# Designing a minibinder against Endonuclease 4

The target is Endonuclease 4 from Bacillota, and this sequence may cover just one domain of it: MELGISTDFDREFVVIEDRKRSLEQIAAAGFSHIHWCYEWDGEYIYAVSEMKQIREWMDEYGLKAKSLHASKGSSGAGGARIKRHYRKDYTSSLEPNRIAGVELIQNRVELAHIIGATEIVLHMYLPYEEFERNPDYKEIFYGQVYRSLDELMPFCAERNVRICIENLFEAPGELQIEQFTRLCRRYPESFLGLCLDTGHAYLVWGREFVEKLAVPFQDRIYSVHLHDNRGWGDRPGCGDAHRIPEDADFPWKELMPVLSRSAYENPLVLEVSMQAGDEPEDYLKRAYEAGQRLYQLQ

The site is made mostly of loops, where acidic side chains lie among aromatic ones and arginines. The starting binder is a helical miniprotein of 78 residues: MSLEEEFMDFVEELAEEYADGFEEEAVELGEEIVEVIPKDRKKAQILMHRLISILGHPSYEDRDELMDKFFEIIRANR

Backbone model:
């Protein structure tokens, strides 16, 4: 069965030379597809010549792009780097910042178009603490979200790209369900869906994620981030640990039949990270074997 | 030295090595993490992910050591 993997499985070095080497290693391990996962947090603008260079590297190694990770700009949990220097935020109440955030996402849509990906994964941070402090802010927030997504819809349609909003893990689960409900009611299947991140789902809902998130939105799952963790806790593997599937506590047997019946189109895509002591070749072999086992659980 | 002091000494060391102009913000977040642990362990772990992000790309060894020191404090506050 064909498999995809996030390009940043080796996160220790992220310079340009590391990116090409990562593609070579991914292909050598037997993966056929990538999730291009660089510059997902920040305000970098790819030049078209760089987009074409990425495509040339993919062609050299016989790789296809399933999707890429777009950038939310300065609206995320990236901390101080966002607070001081970044202004691009497609959810912003400040109009120049919102417009700049839309342009940042358009850059990623163009990259997806050039490399042949049909989905971009996008974080939409919910400012849940502000919703508590100022109940009127929720409608202001979604108003700005809708302005930005309305502007993106024709741009995406021209390039045959969907936006997939990723379930995150900081906001309460009920607010996340409301988020996906609002977005899926407003936007058509040709434009917007869900990226199901399994690690995040486990952290927020535990085993209940199947009935709370996966089943209700199964007709809108167009992207996945498949990885494992031990839930919240106090030892290695706890939290957002990005472990290889079946290495921790995520209930793959409950998810995989639901994913098989969903709108999701193969190949399956892993989003996993090496740990200290791992070697890239052996790590990718383990990840590949785990991905083949997940197909057997469908 | 307390577990909290060891953690903060390491945060200061990593901020100097990796934070590249965000040293103060990294240290302030470390202090918030230590303060939050006895009140809300889940929030403290979420803040740890933000701290790692502010530090940029620490080596796997440094990241794992930082997380190990954090987990030691969590376990001591059980």

Every structure and binding outcome here is computed rather than measured. Each round mutates the incumbent, the best design so far, and mutation names always refer to the binder.

Round 1. Problem: Does L55H+F71L improve, impair or maintain binding? Solution: It likely impairs it. In helix 4, the binder's Phe71 rests against target Asp234 and Arg235, whereas leucine reaches only Asp234. Position 55 in helix 3 has no steady contact before or after, and binder Lys43 gains a salt bridge to target Glu129. Losing the ring may be the cost, though the paired mutations leave that uncertain. The starting design stays.

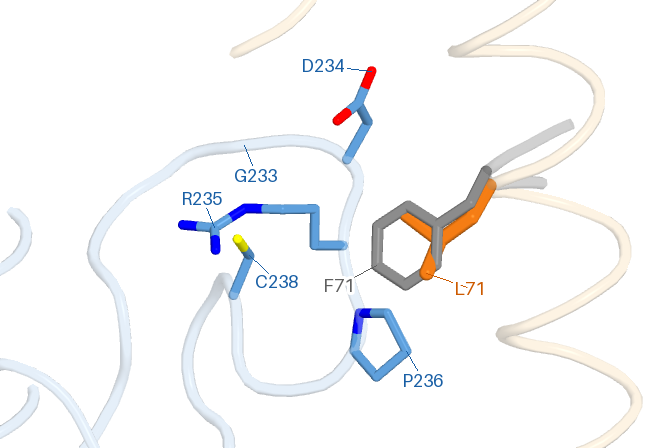
F71L beside target Asp234, Arg235 and Pro236, with the old side chain gray, the new one orange and target residues blue. In every panel, a dashed line is a polar contact in that particular model; the text goes by what most predictions agree on, which may be fewer bonds.

Round 2. Problem: What is F71M alone likely to do to binding? Solution: Likely diminish it greatly. Methionine also keeps target Asp234 and loses Arg235, and a new contact between binder Ile54 and target Ile82 does not compensate. A broad, flat ring seems to cover this loop better than either aliphatic side chain, so Phe71 remains.

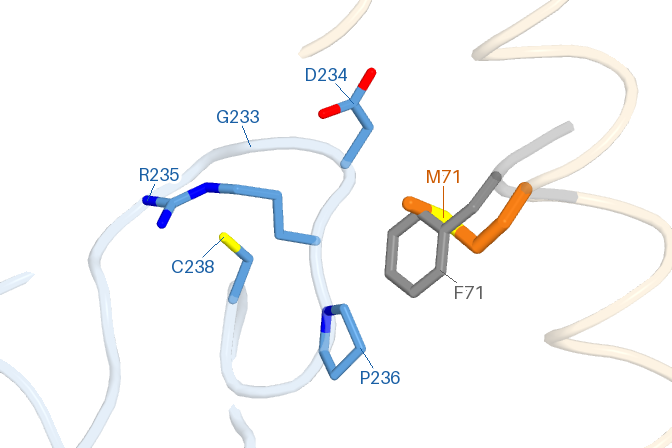
F71M with the target segment from Gly233 to Pro236, plus Cys238.

Round 3. Problem: K42L would impair recognition of the target. True? Solution: True; predicted recognition falls sharply. The binder's Lys42, in helix 3, lies against target Trp232, and with leucine no reliable bound arrangement emerges. Lysine's long, positively charged chain may suit the aromatic ring better than a short, branched one. It is retained.

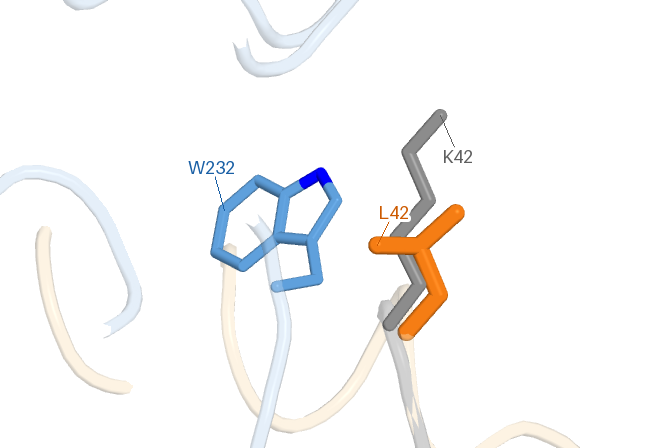
K42L next to target Trp232.

Round 4. Problem: Does Y60R affect how the binder binds? Solution: It seems to: predicted binding improves greatly. In helix 4, binder Tyr60 hydrogen-bonds to target Asp10 and the Arg11 backbone, wedged between that loop and Met274 to Ala276. Arginine keeps the packing against Met274 to Ala276, forms salt bridges with target Asp10 and Glu12, and hydrogen-bonds to the backbones of Gln275 and Asp278. Binder Phe71 also picks up target Pro236. Either charge or a more flexible shape could explain the gain. Y60R enters the incumbent.

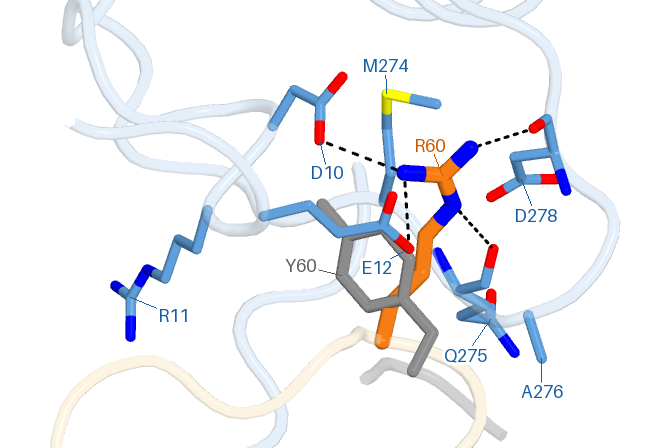
Y60R among target Asp10, Glu12, Gln275 and Asp278.

Round 5. Problem: Suppose you are considering ordering Q45H+R78K. Does it bind better or worse than the incumbent? Solution: Better, by prediction. In helix 3, binder His45 preserves glutamine's contact with target Trp232 and its hydrogen bond to the Gly233 backbone, while adding Cys238. At the binder's tail, Lys78 gives up arginine's salt bridge to target Asp234. Binder Glu25 also parts from target Arg84, and binder Ile46 from Trp232. Histidine's added packing may outweigh these losses, but neither mutation is tested alone. Both carry forward.

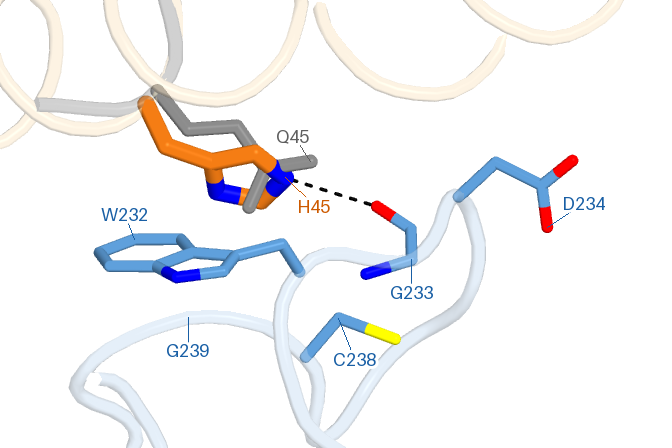
Q45H near target Trp232, Gly233 and Cys238.

Round 6. Problem: Would you expect F22D+R41Y to improve, impair or maintain binding? Solution: It likely maintains it. Binder loop position 22 trades packing against target Arg84 for a salt bridge with it. In helix 3, Tyr41 settles against target Gly233, which arginine only grazes. These look like even exchanges, and the incumbent stands.

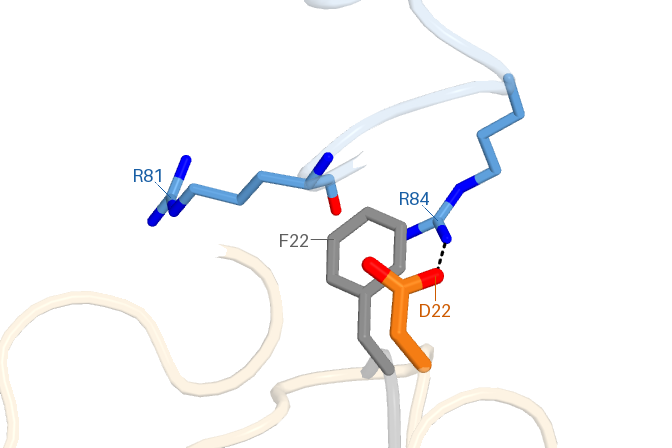
F22D with target Arg81 and Arg84.

Round 7. Problem: What is R50M likely to do to binding? Solution: Likely weaken it severely. The binder's Arg50, in helix 3, forms a salt bridge with target Glu170. Methionine offers length without charge, and the variant cannot be placed confidently on the target. The ion pair appears important, and Arg50 stays.

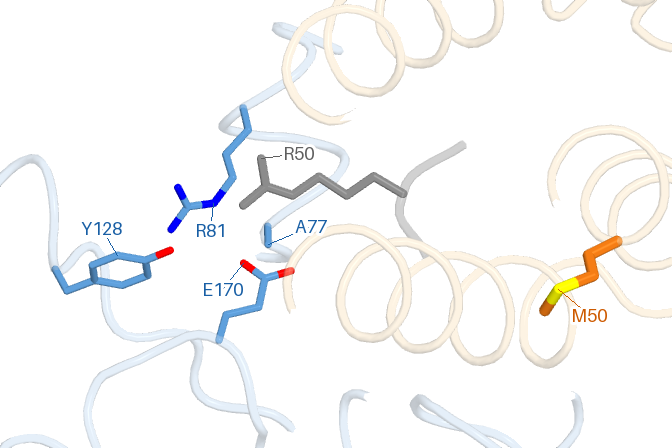
R50M overlaid on the incumbent's pose, near target Ala77, Tyr128 and Glu170.

Round 8. Problem: R50V would impair recognition. True? Solution: True; modelled recognition is far poorer, and the mutation is dropped. Valine cannot pair with target Glu170 either, and again no dependable complex emerges. With both a long and a short hydrophobic replacement failing, the missing charge is the likeliest cause.

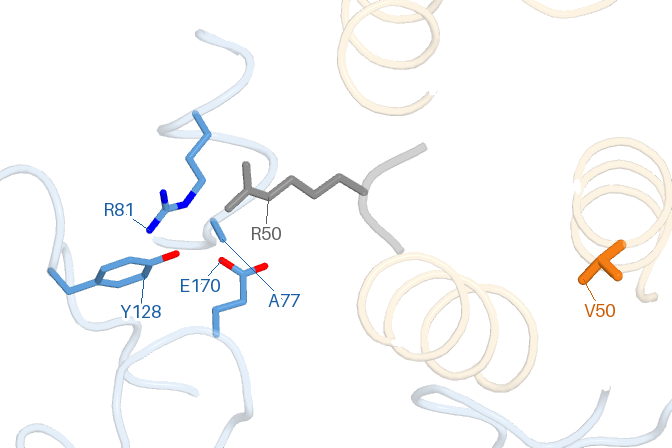
R50V overlaid on the incumbent's pose, near target Arg81, Tyr128 and Glu170.

Round 9. Problem: Does I46Y make a difference to binding? Solution: It seems to: predicted binding weakens. Binder Ile46, in helix 3, nestles against target Phe169 and Glu170, but tyrosine keeps only Glu170. The larger, rigid ring presumably fits less well beside Phe169, so isoleucine stays.

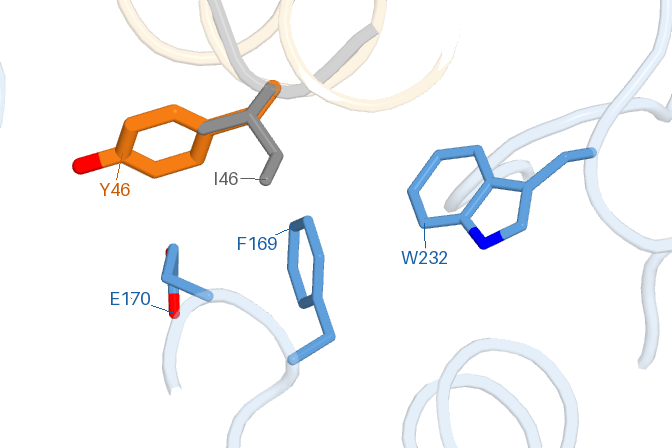
I46Y beside target Phe169, Glu170 and Trp232.

Round 10. Problem: If you order R75K, should you expect better or worse binding? Solution: Neither; the prediction is about the same. In helix 4, binder Lys75 still leans on target Asp234. It loses arginine's hydrogen bond to that backbone, but also its close approach to the like-charged target Arg235. The effects may cancel, and the incumbent is unchanged.

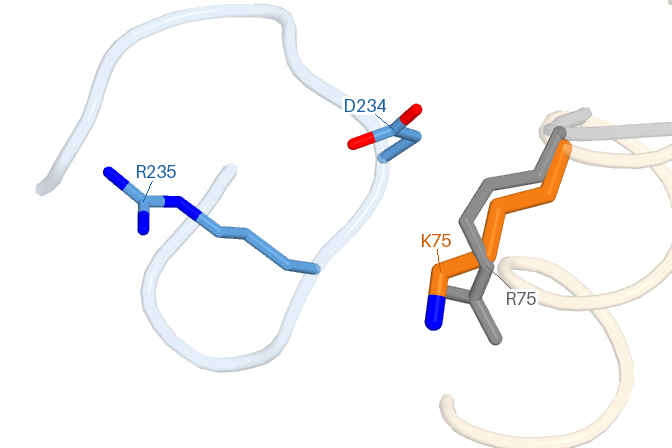
R75K with target Asp234 and Arg235.

Round 11. Problem: Does R41Y+R63K improve, impair or maintain binding? Solution: It likely maintains it. Binder Tyr41 now rests on target Trp232, which arginine merely brushes, while binder Lys63 in helix 4 loses a hydrogen bond to the target's Met274 backbone. A gain may offset a loss, or both may matter little. Neither mutation is kept.

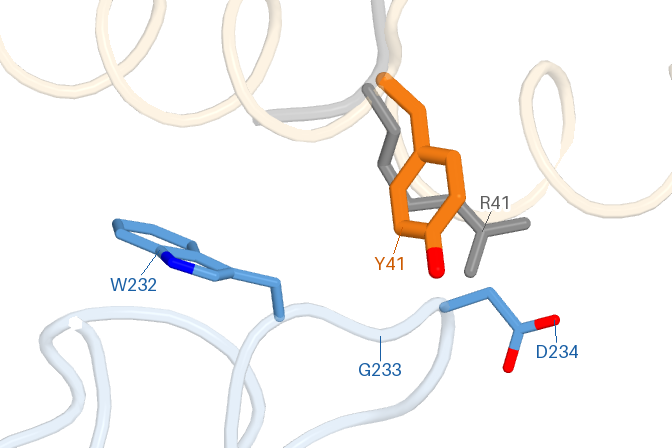
R41Y near target Trp232, Gly233 and Asp234.

Round 12. Problem: What is I46S+E61L likely to do to binding? Solution: Likely reduce it greatly. Binder Ser46 hardly reaches target Phe169 and Glu170. In helix 4, Leu61 removes a negative charge near target Glu12 but loosens the contact with Ala276. Binder Arg50 loses its bridge to Glu170, although binder Glu25 regains target Arg84. Rounds 7 to 9 suggest that the disruption around Glu170 matters, but E61L could contribute too. Both mutations are discarded.

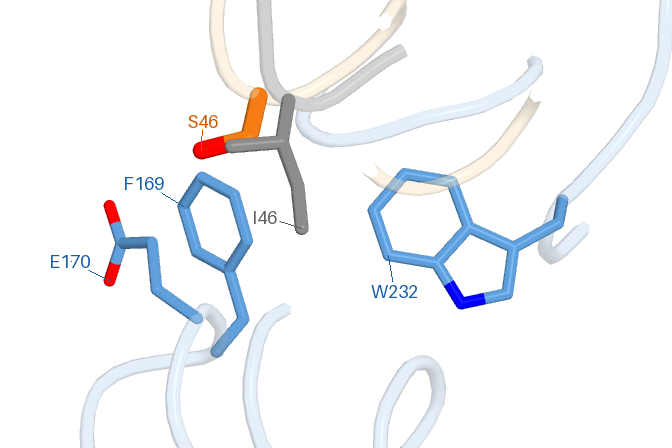
I46S with target Phe169, Glu170 and Trp232.

Round 13. Problem: L29R would impair recognition. True? Solution: True; predicted recognition drops steeply. Binder Leu29, in helix 2, has no lasting target contact, yet the arginine variant has no convincing bound position. Contacts do not explain this; perhaps the charge disturbs the binder's own helix packing. Leucine remains.

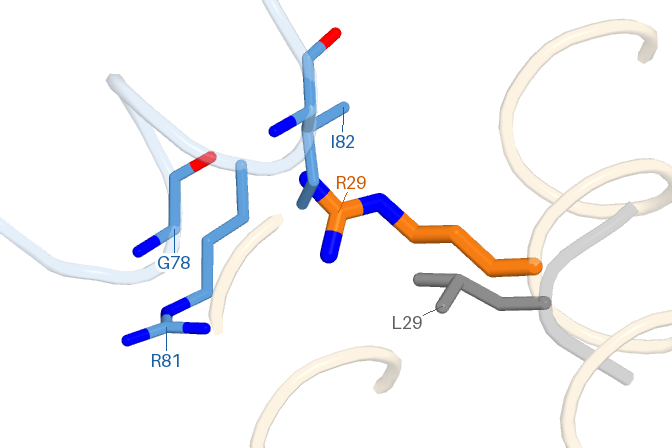
L29R overlaid on the incumbent's pose, near target Gly78, Arg81 and Ile82.

Round 14. Problem: Does R60I affect binding? Solution: It doesn't appear to; the prediction is about level. Binder Ile60 gives up the salt bridges to target Asp10 and Glu12, but fits against Asp10, Met274, Gln275 and Ala276. Binder His57 gains target Phe13, while binder Glu61 leaves Ala276. Charge alone therefore seems an unlikely explanation for round 4. Tyrosine may simply fit poorly where arginine and isoleucine both sit comfortably. Arg60 stays.

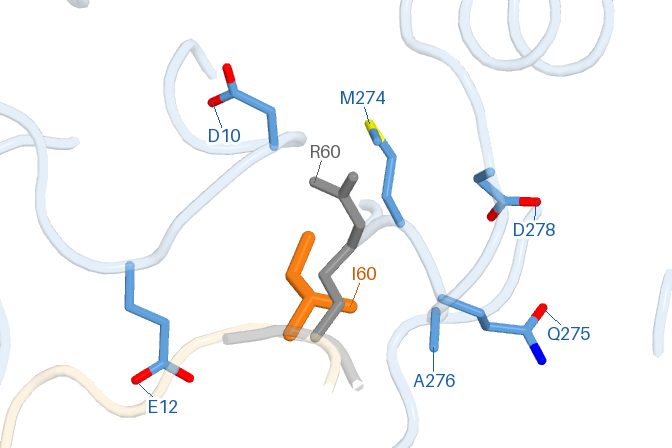
R60I among target Asp10, Glu12, Met274, Gln275 and Ala276.

Round 15. Problem: Before ordering E25L, would you expect it to bind better or worse? Solution: Neither; computed binding is about the same. In the incumbent, Glu25 of helix 2 has no stable target partner. Leucine reaches target Arg81, and binder Phe22 adds target His85, but these contacts apparently contribute little. The incumbent holds.

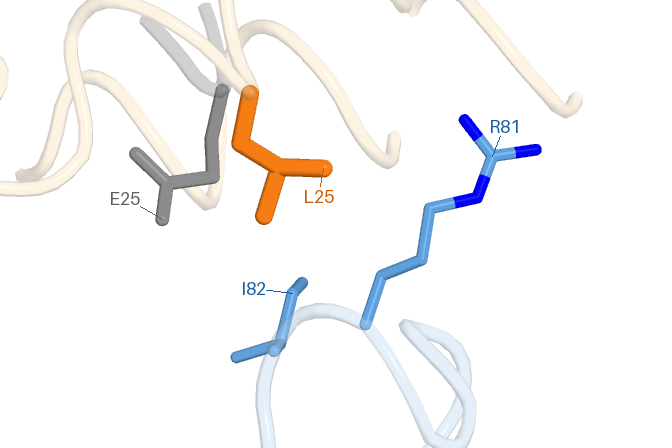
E25L beside target Arg81 and Ile82.

Round 16. Problem: Does E25M improve, impair or maintain binding? Solution: It likely maintains it. Binder Met25 lies against target Lys83, a contact glutamate lacks. As with leucine, extra packing brings no clear benefit, which suggests a tolerant position. The mutation is not adopted.

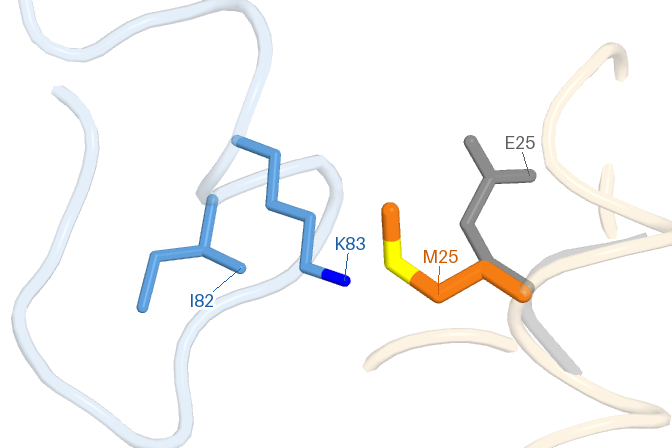
E25M beside target Ile82 and Lys83.

The best design carries Q45H+Y60R+R78K. Its complex is modelled with confidence, and it is predicted to bind far better than the start: MSLEEEFMDFVEELAEEYADGFEEEAVELGEEIVEVIPKDRKKAHILMHRLISILGHPSREDRDELMDKFFEIIRANK

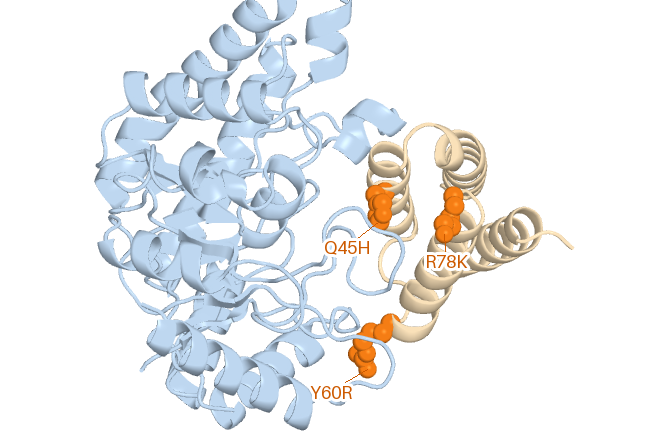
The final complex, with the target pale blue, the binder pale orange and side chains that differ from the start shown as orange spheres.

So what does this target want? Along the binder's helix 3, the predictions favor Lys42 against target Trp232, a branched hydrophobic Ile46 against Phe169, and a positive Arg50 paired with Glu170. They also favor binder His45 beside target Trp232 and Cys238, with the caveat that it arrives together with Lys78. On helix 4, they favor an aromatic Phe71 across the target loop around Arg235, and arginine or isoleucine over tyrosine at position 60.

Binder positions 25 and 75 accept the replacements tried, as do 22, 41 and 63 within their pairs. The predictions argue against removing the charge at 42 or 50, replacing the ring at 71 with an aliphatic chain, putting tyrosine or probably serine at 46, and introducing arginine at 29, even though the leucine there makes no steady contact with the target.